The binder covers a patch of strands and neighboring helices on a ZPR1-type zinc finger domain protein from the TACK group. The strands present aromatic, aliphatic and polar side chains, while the helices carry several charges.

Target sequence: MSDSVPQTKPVWTVIVQCPRCGGDMQVSDYIYEMPIVGKVLISSGKCVKCGYRHSDARAMESHGPQRLVLRVEGPEDLNALVIRSSSASIRMPELGVEINPGPAAQGFITTVEGVLDRVLQVLDALRDDPDVNKEEWARRRREVVEAKEGKRKFTFIIEDPEGVSRIVSDKAERERLYSGYIA

Starting nanobody: QVQLQESGGGLVQAGGSLRLSCTTSGFTSNIFVLSWFRQAPGEEREFVGAIIVIVGITTYADSVEGRFTISRDNAKNTFYLQMNSLKTEDTAVYYCARANFFIPGTYGEEDYDVWGQGTQVTVSS

Predicted structure:
């Protein structure tokens, strides 16, 4: 029985410095051809000393600095493919969510719903944090759950100064950043 | 409703091979991670391997690297775990699990929202 999804070898493997412990971390890069998006670079790594795991994902074609906006109104929008590079921010203002870029930021491939799942995981890890207002935590968690269930509409925004993130949806709007053509 | 069901477990001698199946139903996209976990008696459940379905990237625990292979059928509703060169320490209940969100390289139990009921693999000496 043949594999219907191609398995690929890394195009390279390098040793980099682990952001958690400073030890060696092996990172492998893979290139895949995806429908609509084209070639995507996936980076995956594990620190041999502390077990820290690294990830990044980016389209190989850059569109320059850009903002991508999707109004999430139903199940089709929740299933939209998202490629988020570590250089990009994600914002969902109605849900009070901000995911920031940075050298330790994780890139990923998921759906809009999958981003909400990660937000819920982060919220649940904060449940017993003494600095967290319990009433606000519960309200925010409820809102994210409602959004995931299609019961709350929201705006999903990616800002990527490198232009290598994607939202695959006919409804997604693209706006260039840092251009003299934006009035 | 998203569901997973494992099959193909059984008794096999050390050094032998076995192929587990994970049949999926209710999946609406190719944007998910499918993973195998195992749990030996008295131990915590441990990661065995994963496939990031849309891109076909696989990764494996060090203890099974080179011996186990994850693949998918052409109908795209069944995943396989091919287990070769089996050892007695591979004896466990094997589970398949799905996450609809992935960060490559992160495969803890908490990332998975759908689990199968498990299939027993017993490796005799």
């Amino acid at each position: 029985m043949s594999d219907s999804v191609p398995q690929t070898k890394p195009v390279w493997t390098v040793i980099v410095q682990c952001p958690r412990c400073g030890g060696d971390m092996q990172v492998s890069d893979y290139i895949y051809e995806m429908p609509i998006v084209g070639k995507v670079l996936i980076s995956s790594g594990k620190c041999v000393k502390c077990g820290y795991r690294h990830s990044d994902a980016r389209a190989m074609e850059s569109h320059g600095p850009q903002r991508l906006v999707l109004r999430v109104e139903g199940p089709e929008d929740l299933n939209a493919l998202v490629i988020r590079s570590s250089s990009a921010s994600i914002r969902m203002p109605e849900l009070g969510v901000e995911i920031n870029p940075g050298p330790a930021a994780q890139g990923f491939i998921t759906t809009v719903e999958g981003v909400l799942d990660r937000v819920l995981q982060v919220l649940d890890a904060l449940r017993d944090d003494p600095d967290v207002n319990k009433e606000e935590w519960a309200r925010r968690r409820r809102e994210v759950v409602e959004a995931k269930e299609g019961k709350r509409k929201f705006t999903f925004i990616i800002e990527d100064p490198e232009g290598v993130s994607r939202i695959v949806s006919d409804k997604a709007e693209r706006e260039r950043l840092y251009s003299g053509y934006i009035a | 409703q998203v569901q997973l069901q494992e099959s193909g477990g059984g008794l096999v001698q050390a050094g032998g091979s076995l192929r587990l199946s994970c049949t999926t139903s209710g999946f609406t996209s190719n944007i998910f991670v499918l993973s195998w976990f195992r749990q030996a008696p008295g131990e915590e459940r441990e990661f065995v391997g994963a496939i990031i379905v849309i891109v076909g990237i696989t990764t494996y625990a060090d203890s099974v690297e080179g011996r186990f292979t994850i693949s998918r059928d052409n109908a795209k509703n069944t995943f396989y775990l091919q287990m070769n060169s089996l050892k007695t320490e591979d004896t466990a209940v094997y589970y398949c699990a799905r996450a609809n969100f992935f960060i490559p390289g992160t495969y803890g139990e908490e990332d998975y929202d759908v689990w199968g009921q498990g299939t027993q693999v017993t490796v005799s000496s």

The structures here are modeled, so read every ranking and effect on binding as a prediction, not a measurement. Numbering is sequential along each chain, rather than by an antibody scheme. All mutations are in the binder, and each mutant is built from and compared with the working design, the highest ranked so far.

Problem: How does I57→D + F102→M + G105→D compare with the start?

Solution: It ranks far higher and becomes the working design. In CDR2, D57 keeps isoleucine's contact with target Y32 and adds hydrogen bonds to T8. In CDR3, F102 rested against target I109; flexible M102 also reaches Y32, M34 and I42 and pairs with the I109 backbone. D105 hydrogen-bonds to target Y30 and S44, where glycine had no lasting contact. Any of the three may contribute.

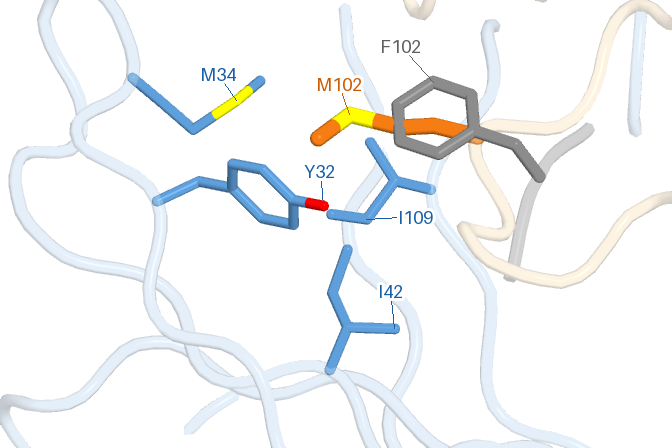
F102→M near target Y32, M34, I42 and I109, with the old binder overlaid on the new pose: old side chain gray, new orange, target blue. In every panel, a dashed line is a polar contact in that particular model; the text follows the consensus of the predictions, so the two can differ.

Problem: What does N100→R + I103→N do in CDR3?

Solution: This mutant ranks higher, and both mutations carry forward. N100 hydrogen-bonded to target D117; the longer, positive arginine forms salt bridges with both E113 and D117 on the helix. N103 turns a marginal contact into a hydrogen bond with target S44. Both plausibly suit their polar surroundings.

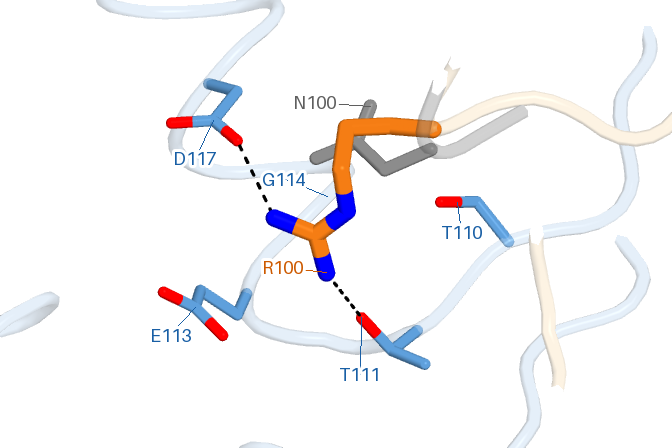
N100→R beside target T110, T111, E113 and D117.

Problem: Where does D57→N + R100→N + P104→V rank?

Solution: Lower, so the working design stands. N100 gives up both salt bridges, and N57 keeps only part of aspartate's hydrogen bonding. In CDR3, proline lay against target Y30 and I42, whereas valine merely grazes Y32. These losses cannot be weighed separately.

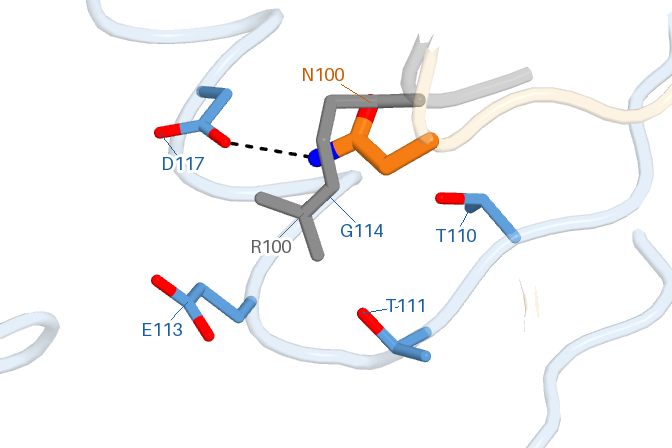
R100→N beside target E113, G114 and D117.

Problem: How does V55→I + D111→S fare?

Solution: The pair ranks lower. I55 in CDR2 adds target M34 to valine's Y32 contact, but S111 in CDR3 loses the salt bridge to target R53. The charge pair may be worth more than the extra packing.

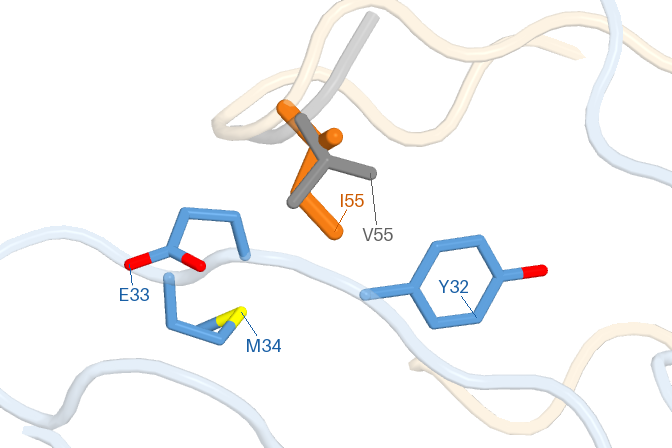
V55→I near target Y32, E33 and M34.

Problem: What follows from T59→N + F101→N + D105→N?

Solution: The mutant ranks lower. F101 in CDR3 sat against target F108, T110 and R118; asparagine retains only F108, though it bonds to the I109 backbone. N105 trades a hydrogen bond with target Y30 for one with R53, and position 59 stays peripheral. Lost aromatic packing is one likely cost.

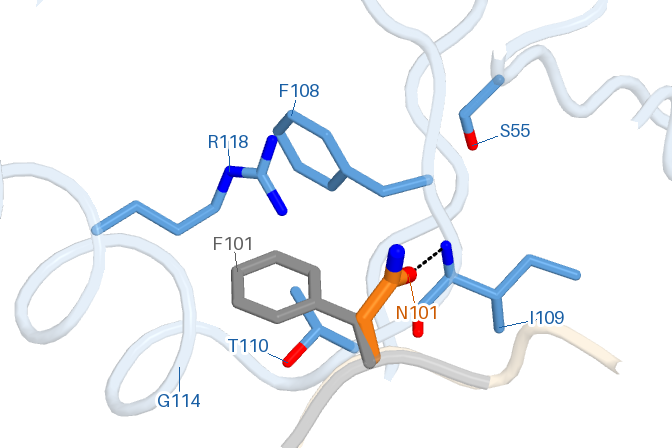
F101→N among target F108, I109, T110 and R118.

Problem: And F101→V + Y107→E?

Solution: This ranks lower too. Valine only skims the target residues that phenylalanine covered, while position 107 makes no stable contact either way. Hydrophobicity without sufficient size seems inadequate at 101.

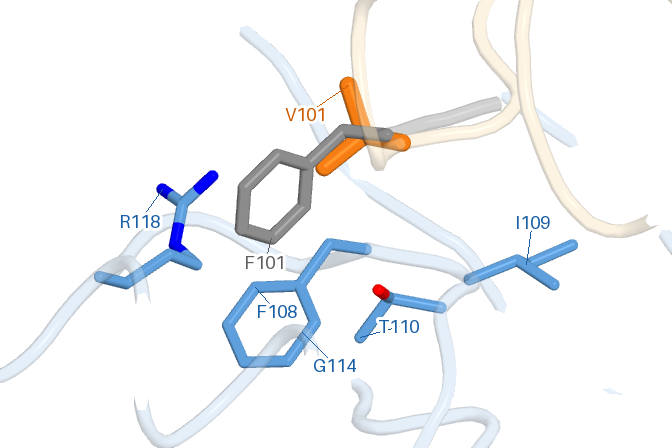
F101→V among target F108, I109, T110 and R118.

Problem: How does M102→F + D105→H compare?

Solution: It ranks lower than the working design. F102 preserves backbone pairing with target I109 but loses Y32. H105 leans on target Y30, without aspartate's hydrogen bonds to Y30 and S44. Binder D57 also loses some contact with target T8, so the rings may disturb the wider fit.

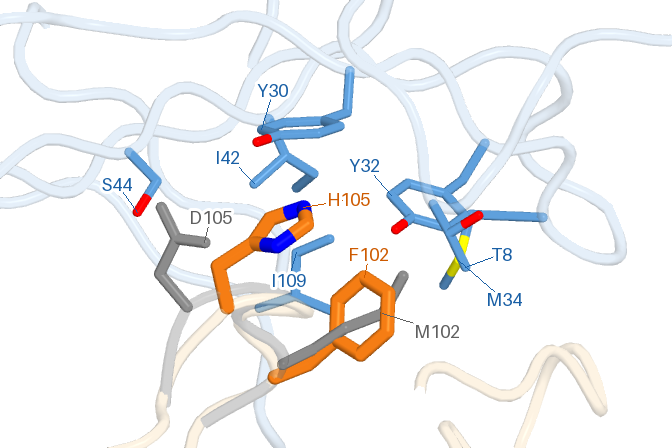
M102→F + D105→H with target Y30, Y32, S44 and I109.

Problem: What is the effect of G56→V + R100→H?

Solution: Together they rank far lower. V56 in CDR2 gains contact with target V5. H100 still touches the target helix and hydrogen-bonds to D117, but both salt bridges vanish. Shorter and mostly neutral, histidine is probably a poor substitute for arginine here.

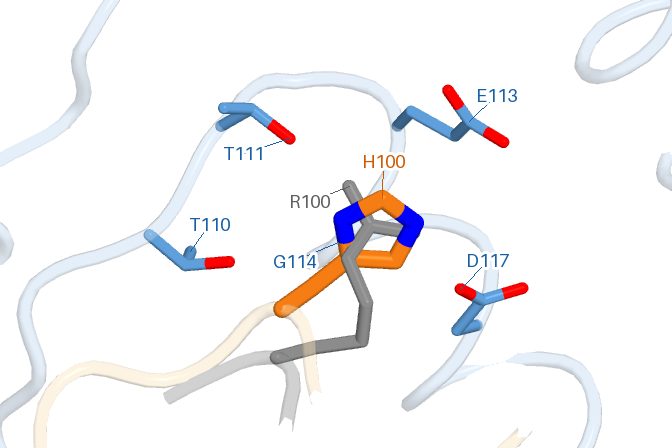
R100→H beside target E113, G114 and D117.

Problem: Where does D105→G + T106→D land?

Solution: It ranks higher and becomes the working design. Glycine surrenders the hydrogen bonds to target Y30 and S44, but D106 forms a salt bridge with target R53, which threonine hardly reached. The binder's P104 backbone now bonds to target S44, and binder E110 settles against R53. The acid may be better placed one step along CDR3.

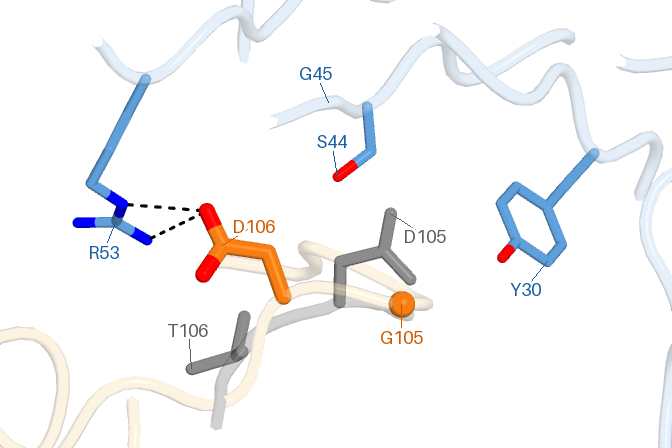
D105→G + T106→D with target Y30, S44 and R53.

Problem: What happens with S29→N + D57→M?

Solution: The mutant ranks about level and is not adopted. N29 in CDR1 adds a hydrogen bond to target N79, which serine already touched. M57 loses the hydrogen bond to target T8 but still lies against T8 and Y32. The changes may cancel, or each may matter little.

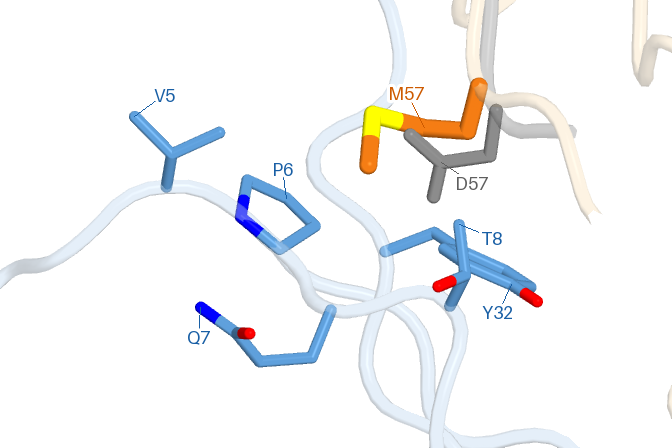
D57→M near target T8 and Y32.

Problem: How does R100→N + F101→E fare?

Solution: It ranks lower. E101 gains a salt bridge to target R118 but leaves F108, while N100 loses the bridges to target E113 and D117. The new charge pair apparently cannot repay those losses.

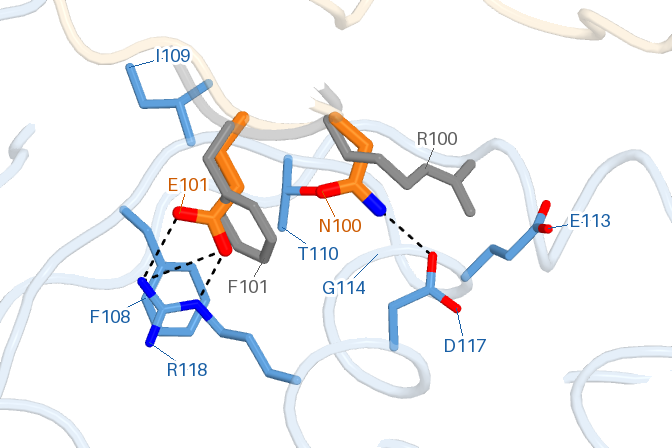
R100→N + F101→E with target F108, E113, D117 and R118.

Problem: What about D57→Y + R100→T + F101→W?

Solution: This combination ranks far lower. W101 keeps phenylalanine's partners, and Y57 reaches target P6 but drops the hydrogen bond to T8. T100 retains only its backbone bond to target T110. The missing salt bridges are a likely cause, though the larger rings could contribute.

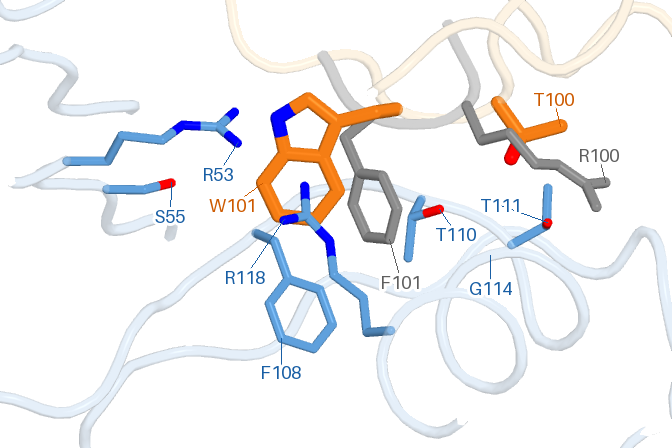
R100→T + F101→W with target F108, T110, G114 and R118.

Problem: Where does R100→S + D113→Y rank?

Solution: Far lower. Binder Y113 removes a negative charge near target D117 and hydrogen-bonds to Q121. S100 bonds to target D117 but cannot form salt bridges. The pose also shifts, and binder T28 and I31 lose target N79 and L81, respectively, so the cost may extend into CDR1.

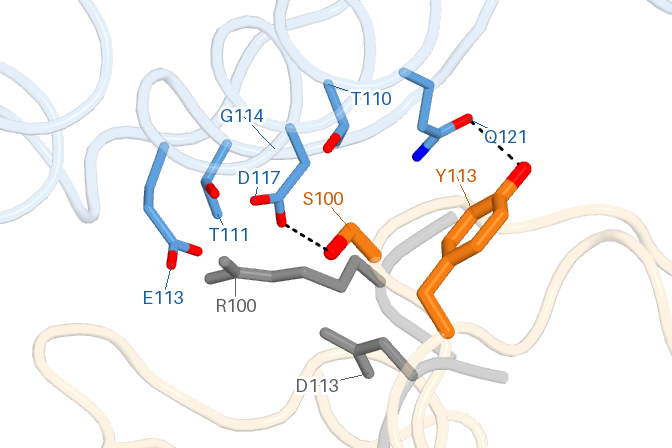
R100→S + D113→Y with target E113, D117 and Q121.

Problem: What does I52→F + P104→N do?

Solution: The result ranks lower. In CDR2, F52 scarcely meets target Y32, against which isoleucine packed. N104 hydrogen-bonds to that tyrosine but loses proline's contact with target I42, and binder D106 loses its bridge to target R53. Proline's rigidity may help position the loop.

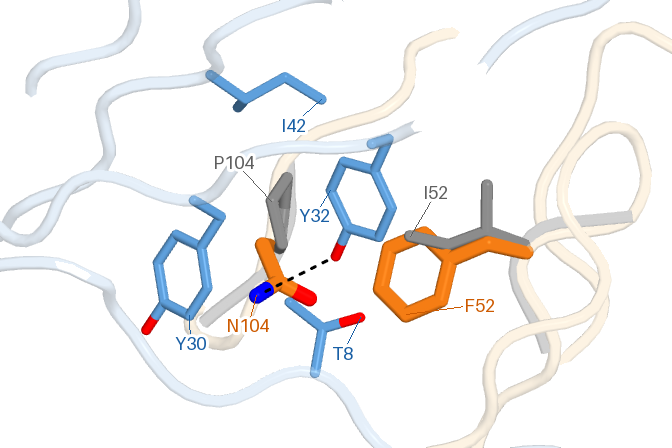
I52→F + P104→N with target Y30, Y32 and I42.

Problem: How does T58→Y + R100→K compare?

Solution: It roughly ties, leaving the working design in place. Y58 in CDR2 rests on target V5, which threonine only brushed. Lysine loses arginine's packing but keeps the salt bridges to target E113 and D117, suggesting that charge and reach matter most at 100.

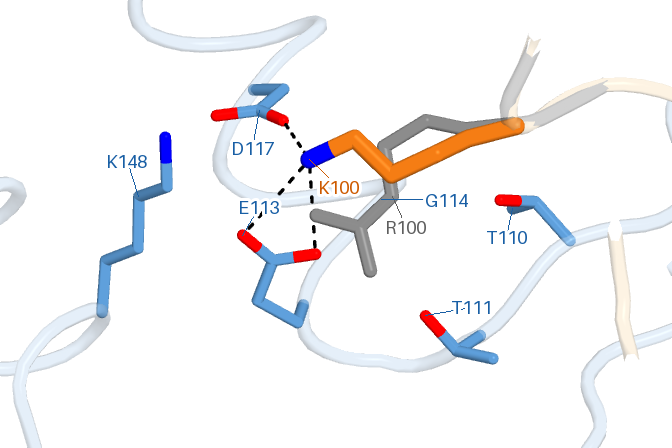
R100→K beside target E113, D117 and K148.

Problem: What follows from S29→R + G56→F?

Solution: This mutant ranks lower. R29 leaves target N79 for a salt bridge with E76, and F56 covers target V5 and P6, where glycine offered almost nothing. Meanwhile, binder T28 loses its hydrogen bonds to target N79, and binder I31 loses target L81. Rearranging CDR1 may outweigh the gains.

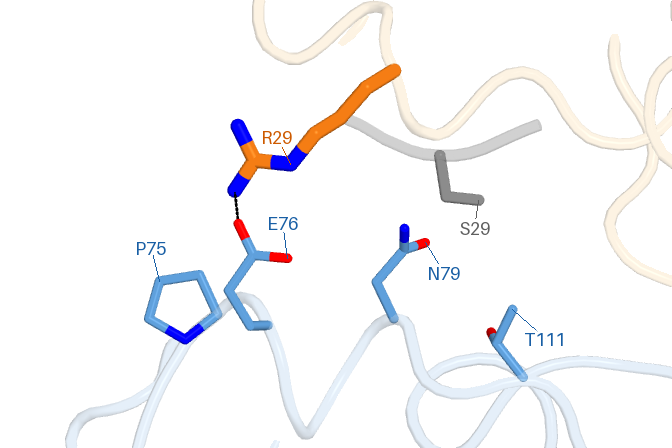
S29→R near target E76 and N79.

The best design overall carries I57→D + N100→R + F102→M + I103→N + T106→D, with glycine restored at 105. It ranks far higher than the start, and its interface is predicted with confidence.

Final sequence: QVQLQESGGGLVQAGGSLRLSCTTSGFTSNIFVLSWFRQAPGEEREFVGAIIVIVGDTTYADSVEGRFTISRDNAKNTFYLQMNSLKTEDTAVYYCARARFMNPGDYGEEDYDVWGQGTQVTVSS

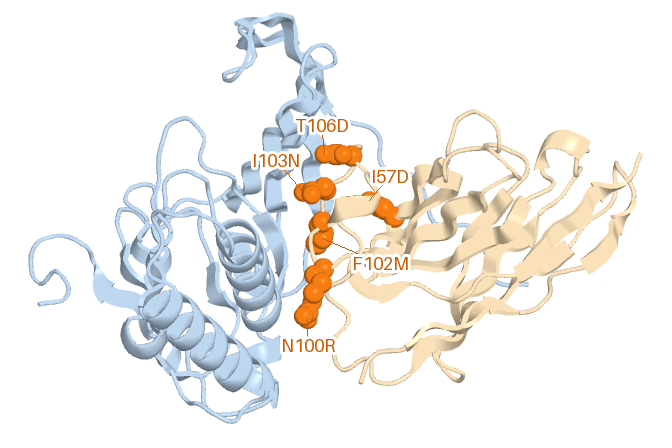
The final complex, with the target pale blue, the binder pale orange and side chains that differ from the start as orange spheres.

Against this target, the predictions favor an interface centered on CDR3. They prefer a long, positive side chain at binder position 100, facing target E113 and D117, and phenylalanine at 101 against target F108, T110 and R118. Along the target strands, they favor flexible, hydrophobic M102, polar N103 and compact P104, with acids at binder positions 106, 110 and 111 around target R53. Nonpolar CDR2 residues cover target Y32 and M34, while binder T28 and I31 hold target N79 and L81.

Because mutations came in groups, each preference is an inference. The predictions argue against neutral residues at 100, small or polar ones at 101, removing salt bridges to target R53, and adding peripheral contacts at the expense of those CDR1 already makes.